# Substitutions in a nanobody directed at a gamma-glutamylcyclotransferase family protein

Target, a gamma-glutamylcyclotransferase family protein from Opitutaceae: MTRLFVYGTLKRGCKNHHHIAGQTYLGEARTAGGYRLYDLGDYPGMVAAPDDRDGVTGELWEVDDRALTHLDDFEGVNEGLYLRAPINLVNTTASETASAHTYLYARATAGCAVIGTTWTE

Starting nanobody, numbered sequentially along the chain: QVQLQESGGGLVQPGGSLRLSCAASGSTSLIYDMGWYRQAPGKQRELVAAISSTGYIVYADSVKGRFTISRDNAKNTVYLQMNSLKPEDTAVYYCTATLRFRGKDYWGQGTQVTVSS

Modelled complex:
């Protein structure tokens, strides 16, 4: 089982949610500072941004290995579209700082608009 | 552009079966996900089943064990075998296709399934 932070189209109520819907929802979550959210057209991308202080909102899920393999494929990890990487979250379950992972956008963001803290659909 | 053509809907008695088909045509090389949503009158549209190009399958809890999704990648066609149908399954069933990485969805016109005694 892997803890996965999702912030984009995989969130509940968003267009691609069905790829994760059979897994275990753990609650709303927010990243620590150091991340920035971009509008990439029909989907968002989060990148490291050391000077960003507000964090990105999203959801924390627990996913099994089969679902994680599928999500890596859906996110184009082998094609270099997203990278699965550790993420620092705030406001998670208090005593559990268990490592979480997320999908960071792995391509250029020049010319893309910055979204605030939250992707909505 | 992708076009989706559904077939196989109709009227059936409770406990009966139907098989829905949906053929995709046009620019089909980027289709990742194909599947079925349904919408009953006065209800929100809901996912029924989806299958990826690599064979990853998702079902709604309400249909597990009764419905089976399958896909023929060579024909760009998705199928939904619906067994043990209940009145609650009455809805318009929409075929969908999702392209990789862009979030764009294509939708069929829908086919009516009515389960009534």
């Amino acid at each position: 089982m892997t803890r996965l932070f999702v912030y984009g189209t995989l969130k509940r109520g968003c267009k691609n949610h069905h790829h994760i819907a059979g897994q275990t929802y753990l609650g709303e979550a927010r990243t620590a500072g150091g991340y920035r959210l971009y509008d990439l057209g029909d989907y968002p991308g989060m990148v490291a941004a050391p000077d960003d202080r507000d964090g990105v909102t999203g959801e924390l899920w627990e996913v099994d290995d089969r679902a994680l393999t599928h999500l890596d494929d859906f996110e184009g990890v082998n094609e270099g579209l997203y990278l699965r990487a550790p993420i620092n979250l705030v406001n998670t379950t208090a005593s559990e700082t268990a490592s979480a992972h997320t999908y960071l956008y792995a391509r250029a963001t020049a010319g893309c608009a910055v979204i605030g803290t939250t992707w909505t659909e | 552009q992708v076009q989706l053509q559904e077939s196989g809907g109709g009227l059936v008695q409770p406990g009966g079966s139907l098989r829905l088909s949906c053929a995709a045509s046009g620019s089909t090389s980027l289709i990742y996900d194909m599947g079925w949503y349904r919408q009953a009158p006065g209800k929100q549209r809901e996912l029924v089943a989806a299958i990826s190009s690599t064979g990853y399958i998702v079902y709604a809890d309400s249909v597990k064990g009764r419905f089976t999704i399958s896909r023929d990648n060579a024909k760009n066609t998705v199928y939904l075998q619906m067994n043990s149908l209940k009145p609650e399954d009455t809805a318009v069933y929409y075929c969908t296709a999702t392209l990789r990485f862009r979030g764009k969805d294509y939708w069929g016109q829908g086919t009516q399934v009515t389960v009534s005694s």

All structures were computed, and every binding outcome was derived from those predicted interfaces rather than measured.

## Y32N

In the starting design, which served as the first lead, Y32 of CDR1 hydrogen-bonded to target H70 and D73 and lay against both and against F74. In the computational screen, Y32N was predicted to weaken binding. The mutant could not be placed reliably on the target, perhaps because asparagine was too short to cover this helical surface.

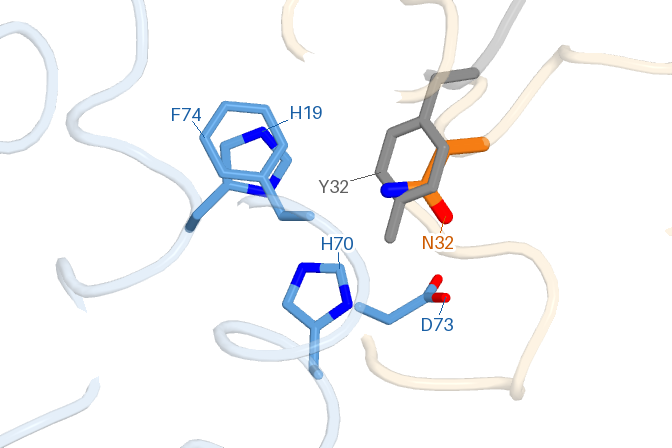
Y32N beside target H19, H70, D73 and F74, with the old side chain in gray, the new one in orange and target residues in blue. These views use one predicted model apiece and draw its polar contacts as dashes; a bond that most other predictions lack is treated as absent in the text.

## V58I + T98E

V58 in CDR2 only grazed target H18, and T98 in CDR3 made no lasting contact. Predicted binding of the double mutant was stronger than that of the starting design, and it became the current lead. I58 rested against target H18 and E98 hydrogen-bonded to target H19, while binder D33 lost its bond to H19. Both longer side chains plausibly reached the histidines more easily, although their contributions were not separated.

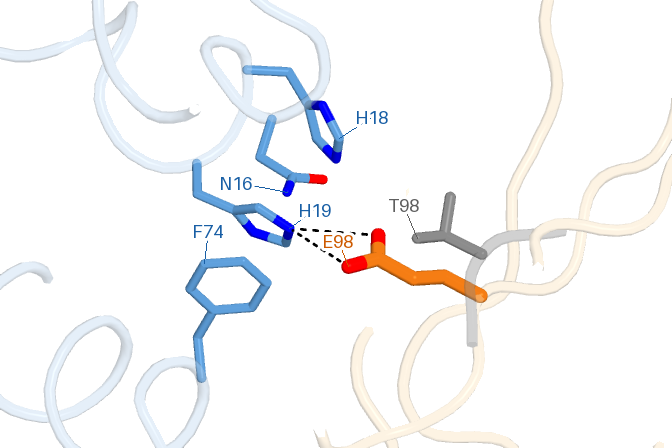
T98E with target N16, H18, H19 and F74.

## R102T

R102 in CDR3 hydrogen-bonded to target T9, lay against Y43 and F74, and formed a salt bridge with E75. Compared with the current lead, the binder carrying R102T showed a large loss of predicted affinity. No dependable binding mode emerged. Threonine presumably lacked both the reach to the aromatic rings and the charge to pair with the glutamate.

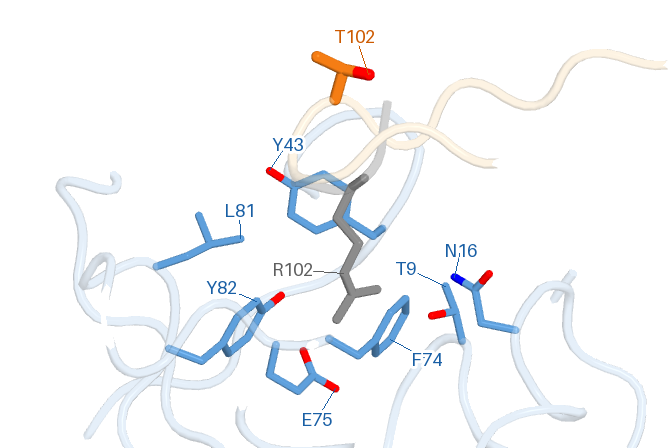
R102T laid onto the earlier design's pose, with target T9, Y43, F74 and E75.

## R102G

This substitution removed the same side chain, which had linked target T9, Y43, F74 and E75, altogether. In terms of predicted binding, R102G made the binder inferior to the current lead. Its position on the target was uncertain, as expected if the arginine anchored CDR3. The contacts did not explain why glycine cost less than threonine.

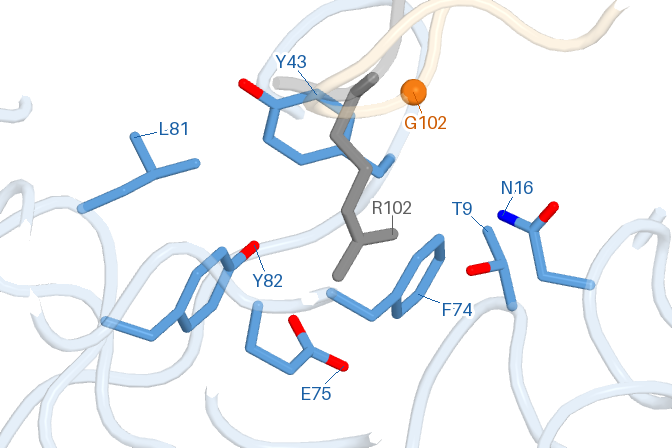
R102G with target T9, Y43, F74 and E75.

## Y32K

Lysine replaced the CDR1 tyrosine that met target H70, D73 and F74. Modelled binding was roughly preserved in this mutant, and the current lead was retained. K32 lay along target D73 and formed a salt bridge with it, and the backbone of binder G55 gained a hydrogen bond to target R66. These interactions may have offset the loss of the ring, a compensation that the short, neutral asparagine had apparently not offered.

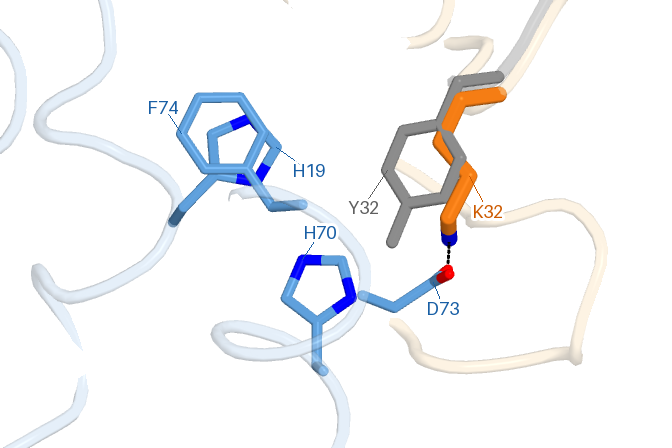
Y32K with target H19, H70, D73 and F74.

## E98Y + F101G

Within CDR3, E98 hydrogen-bonded to target H19 and F101 leaned on target E79. The double mutant's engagement with the target was predicted to fade sharply. No trustworthy complex was obtained. Tyrosine may have crowded the histidine, and glycine may have left a gap and loosened the loop, but neither effect was isolated.

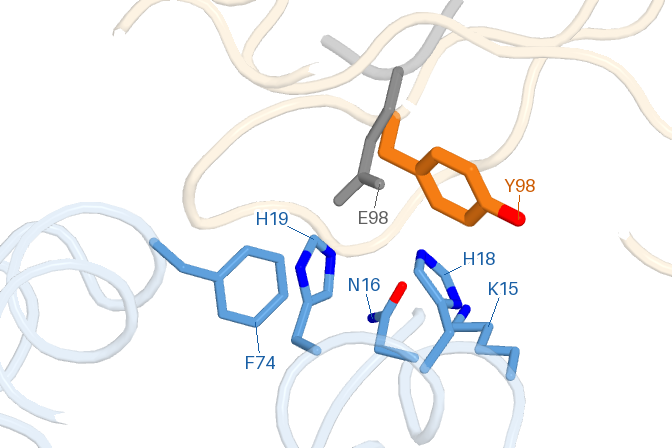
E98Y with target K15, N16, H18, H19 and F74.

## E98L + G103P

E98, the partner of target H19, was changed along with G103, a CDR3 residue that only brushed target K15. The screen predicted that E98L + G103P would greatly weaken binding. The mutant had no well-defined placement. Leucine cannot hydrogen-bond through its side chain, and proline forbids many backbone conformations open to glycine, so either could have been responsible.

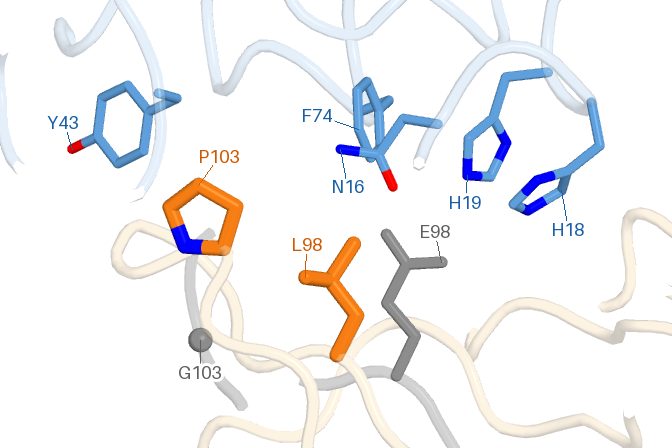
E98L + G103P with target N16, H18, H19, Y43 and F74.

## Y56N

Y56 in CDR2 lay across R66, A67 and H70 on a target helix. Binding of the Y56N mutant was computed to be far weaker than that of the current lead. The model no longer settled on a reliable arrangement. A broad ring can cover neighbouring helical turns, and the small, polar amide probably could not.

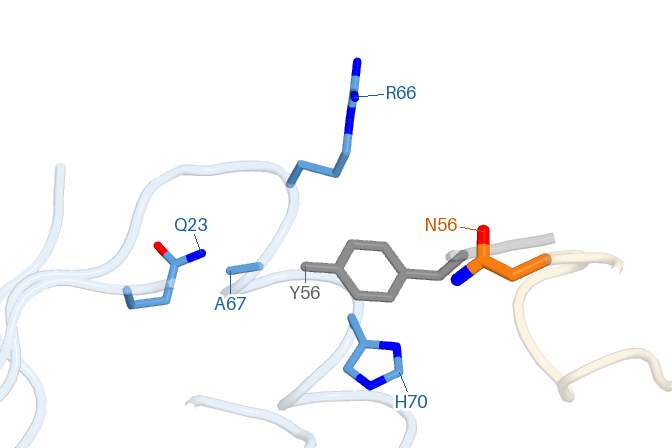
Y56N with target Q23, R66, A67 and H70.

## F101I

Here the CDR3 phenylalanine resting on target E79 was exchanged for a branched aliphatic residue. Relative to the current lead, the binder carrying F101I showed essentially no change in predicted affinity and was not adopted. I101 touched target E79 and L81, and binder R102 also gained contact with L81. The position thus appeared not to require an aromatic ring.

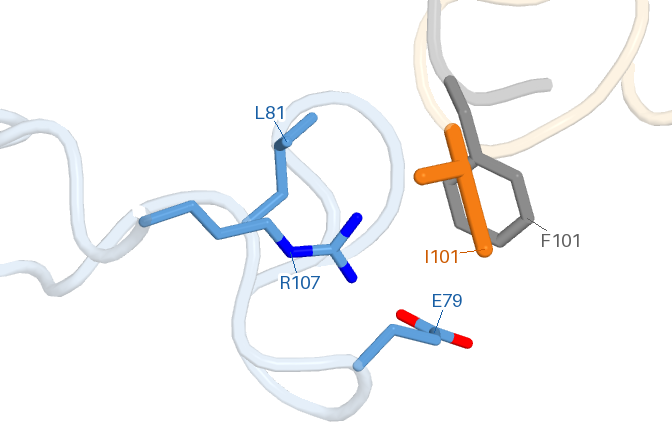
F101I with target E79, L81 and R107.

## Y56N + R102I

This mutant altered both Y56, which covered target R66, A67 and H70, and R102, which reached target T9, Y43, F74 and E75. Together the substitutions were predicted to make the binder far inferior to the current lead. No credible docking geometry was found. Because Y56N alone had been very damaging, the result said little about isoleucine at 102.

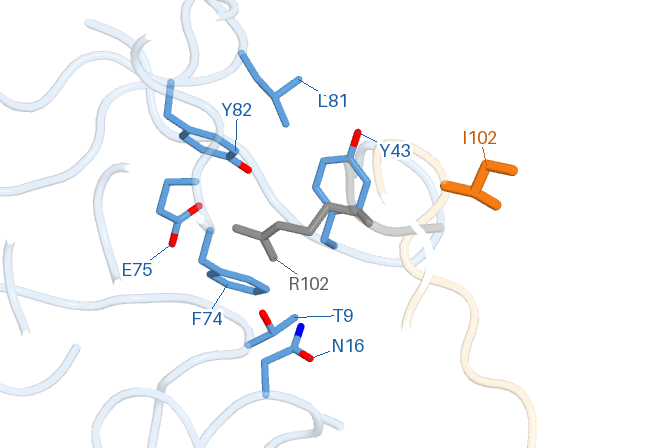
R102I laid onto the earlier design's pose, with target T9, Y43, F74 and E75.

## Y32F + D33N

In CDR1, Y32 hydrogen-bonded to target H70 and D73 and touched F74, whereas D33 by now only skimmed target H18 and H19. Predicted binding was greatly enhanced in this mutant, which became the current lead. F32 nestled among target H19, H70, D73 and F74, and N33 rested on H19. Binder E98 gained a hydrogen bond to target H18, and binder F101 a contact with target G76.

The tyrosine's hydrogen bonds were evidently dispensable in this combination. Losing the hydroxyl may have let the ring seat more closely, and neutralising position 33 may have relieved repulsion with binder E98. Neither substitution was tested alone.

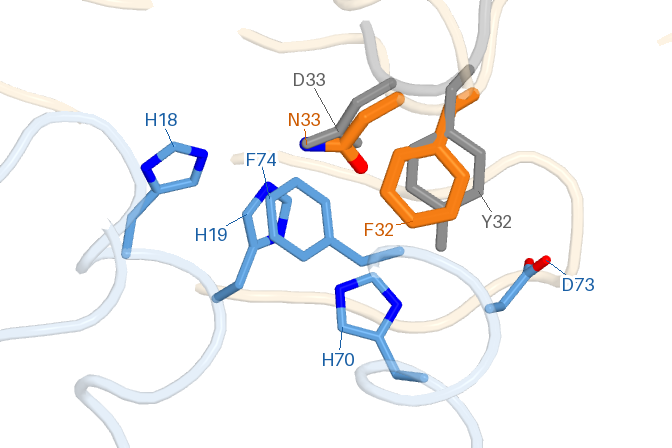
Y32F + D33N with target H18, H19, H70, D73 and F74.

## S52D + R100S

S52 in CDR2 made only glancing contact with target H70, while R100 in CDR3 formed salt bridges with target D73 and E79. The mutant's modelled engagement with the target faded. D52 lay against target H70 and hydrogen-bonded to it, and binder T54 bonded to target R66, but S100 found no steady partner. Binder I58, F101 and D105 also lost their contacts with target H18, G76 and K15, respectively. The new hydrogen bonds apparently did not make up for these losses and the missing charge pairs.

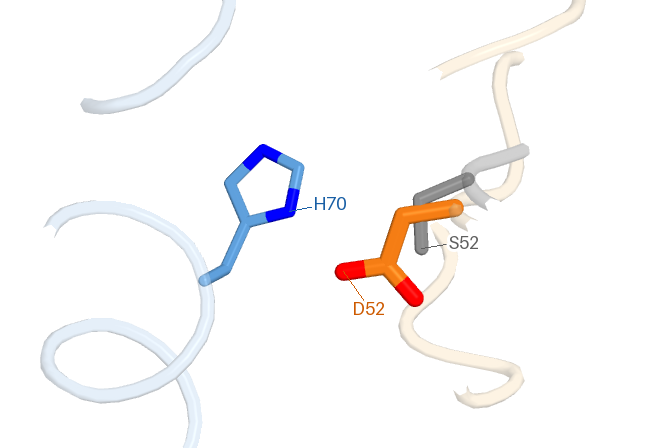
S52D with target H70.

## Y56H + R100E

Y56 spanned target R66, A67 and H70, and R100 paired with target D73 and E79. In the screen, Y56H + R100E was predicted to weaken binding severely. The mutant could not be positioned with confidence. Glutamate would face acidic target residues and probably be repelled, while histidine offered a smaller, more polar ring. Their shares of the loss remained unknown.

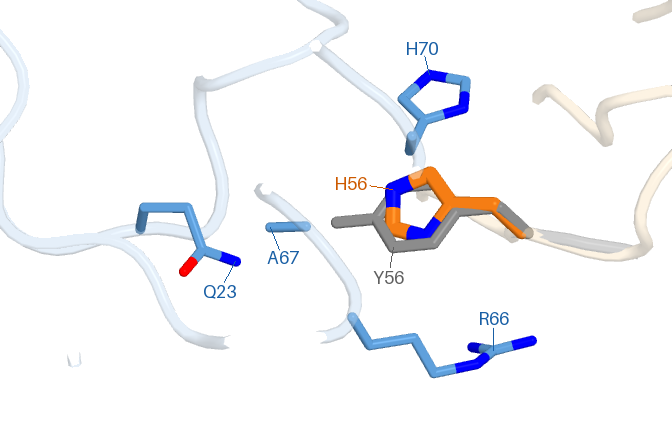
Y56H laid onto the earlier design's pose, with target Q23, R66, A67 and H70.

## F101L

In the current lead, F101 of CDR3 touched target G76 and E79. The F101L mutant was predicted to bind more strongly and took over as the lead. L101 kept the contact with E79 but not with G76, so the contacts did not explain the gain. Leucine may simply have fitted better, although isoleucine had brought no advantage in the earlier background.

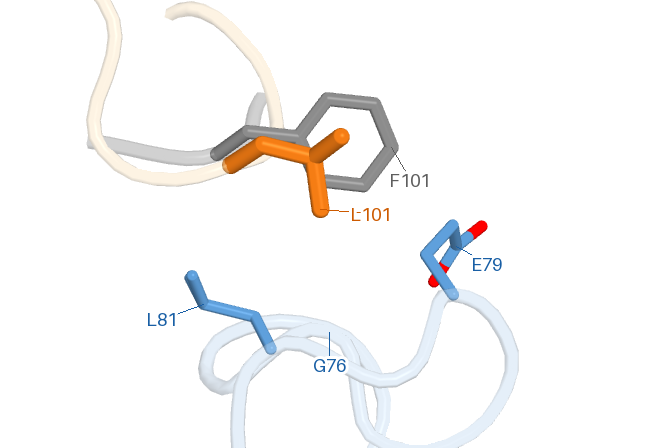
F101L with target G76, E79 and L81.

## E98R + L101F

E98 now hydrogen-bonded to target H18 and H19, and L101 rested on target E79. Against the current lead, the binder carrying E98R + L101F showed a steep loss of computed affinity. Its binding mode was unresolved. Restoring phenylalanine undid the preceding gain, but that residue had been compatible with a well-defined complex. The larger cost therefore probably came from placing a long, positive arginine beside the histidines.

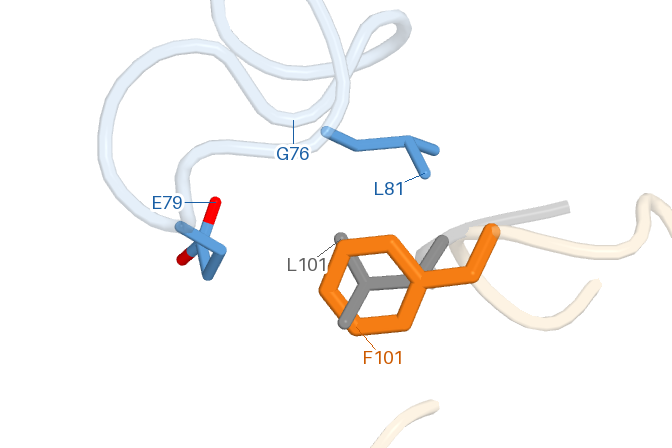
L101F with target G76, E79 and L81.

## R102S

Serine replaced the CDR3 arginine that still contacted target T9, Y43, F74 and E75. R102S made the binder far inferior to the current lead in predicted binding. The nanobody shifted, with S102 making a backbone hydrogen bond to target N16 and touching D42 and Y43. Binder S53, T54 and R100 made new contacts with target D73, while binder N33, L47 and Y56 lost theirs with target H19, H18 and A67, respectively. This rearrangement suggested that the arginine had helped hold the whole interface in register.

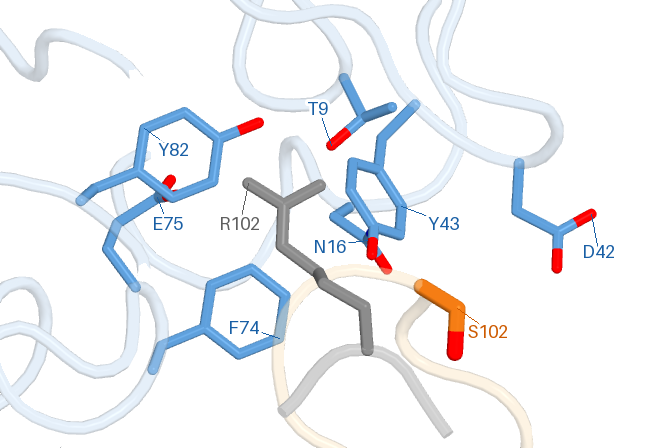
R102S with target T9, N16, D42, Y43, F74 and E75.

## I58Y + L101W

Aromatic residues replaced I58, which sat against target H18, and L101, which sat against target E79. Predicted binding was diminished in this mutant. Y58 touched target H18 and A21, and W101 remained on E79, but binder R100 lost its salt bridge to E79. The bulky indole may have disturbed that neighbouring pair, although a cost from Y58 could not be excluded.

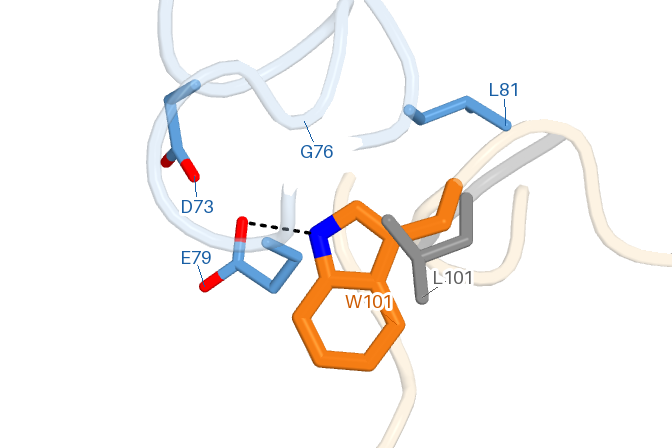
L101W with target D73, G76, E79 and L81.

## I58V + E98T

These substitutions restored the starting residues in place of I58, which contacted target H18, and E98, which hydrogen-bonded to H18 and H19. Engagement with the target was predicted to weaken. V58 scarcely reached H18, T98 had no stable contact, and binder N33 lost its contact with target H19. The result mirrored the earlier gain and supported the value of the longer pair, again without separating its members.

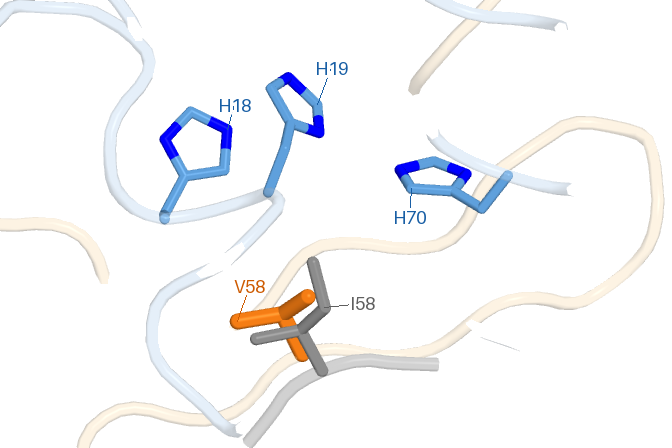
I58V with target H18, H19 and H70.

## N33D + R102G

N33 in CDR1 rested on target H19, and R102 in CDR3 engaged target T9, Y43, F74 and E75. The screen predicted that N33D + R102G would weaken binding substantially. D33 stayed against H19, but G102 only grazed target D42 and Y43. Binder E98 lost its hydrogen bond to target H18, and binder D105 its salt bridge with target K15. Removing the arginine probably explained much of the decline, and the restored charge near E98 may have added to it.

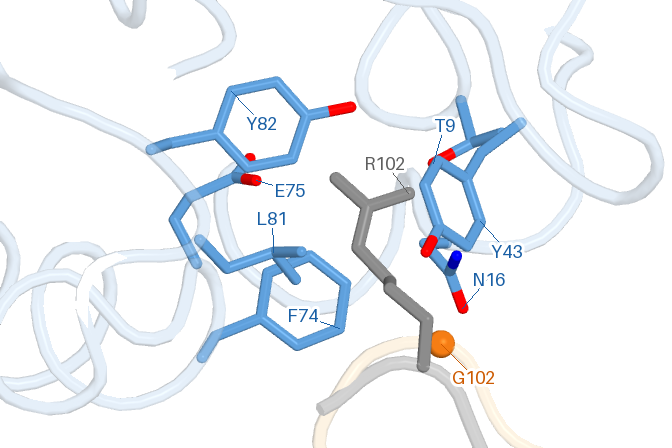
R102G with target T9, Y43, F74 and E75.

## The resulting design and the target's preferences

The best design overall carried Y32F + D33N + V58I + T98E + F101L. It had a confidently modelled interface and was predicted to bind far better than the starting nanobody.

Final sequence: QVQLQESGGGLVQPGGSLRLSCAASGSTSLIFNMGWYRQAPGKQRELVAAISSTGYIIYADSVKGRFTISRDNAKNTVYLQMNSLKPEDTAVYYCTAELRLRGKDYWGQGTQVTVSS

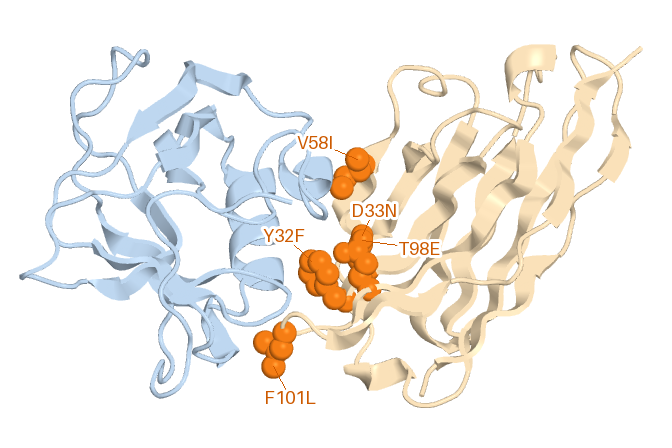
The final complex, with the target in pale blue, the binder in pale orange and the side chains that differ from the start as orange spheres.

The predictions most clearly favored keeping binder R102, whose length and charge suited target T9, Y43, F74 and E75, and binder Y56, whose ring covered target R66, A67 and H70. They also favored phenylalanine at binder position 32, among target H19, H70, D73 and F74, together with neutral asparagine at 33. Target H18 and H19 were best served by binder E98 as a hydrogen-bonding partner, combined with I58 and with framework L47 against H18. Binder R100 complemented target D73 and E79, binder D105 paired with target K15, and the medium-sized, hydrophobic leucine was the preferred residue at binder position 101.

The predictions disfavored small replacements for binder R102 and asparagine at binder positions 32 or 56. On the less direct evidence of double mutants, they also argued against removing or reversing the charge of binder E98 or R100, against proline at 103, against glycine at 101, and against enlarging 58 and 101 together.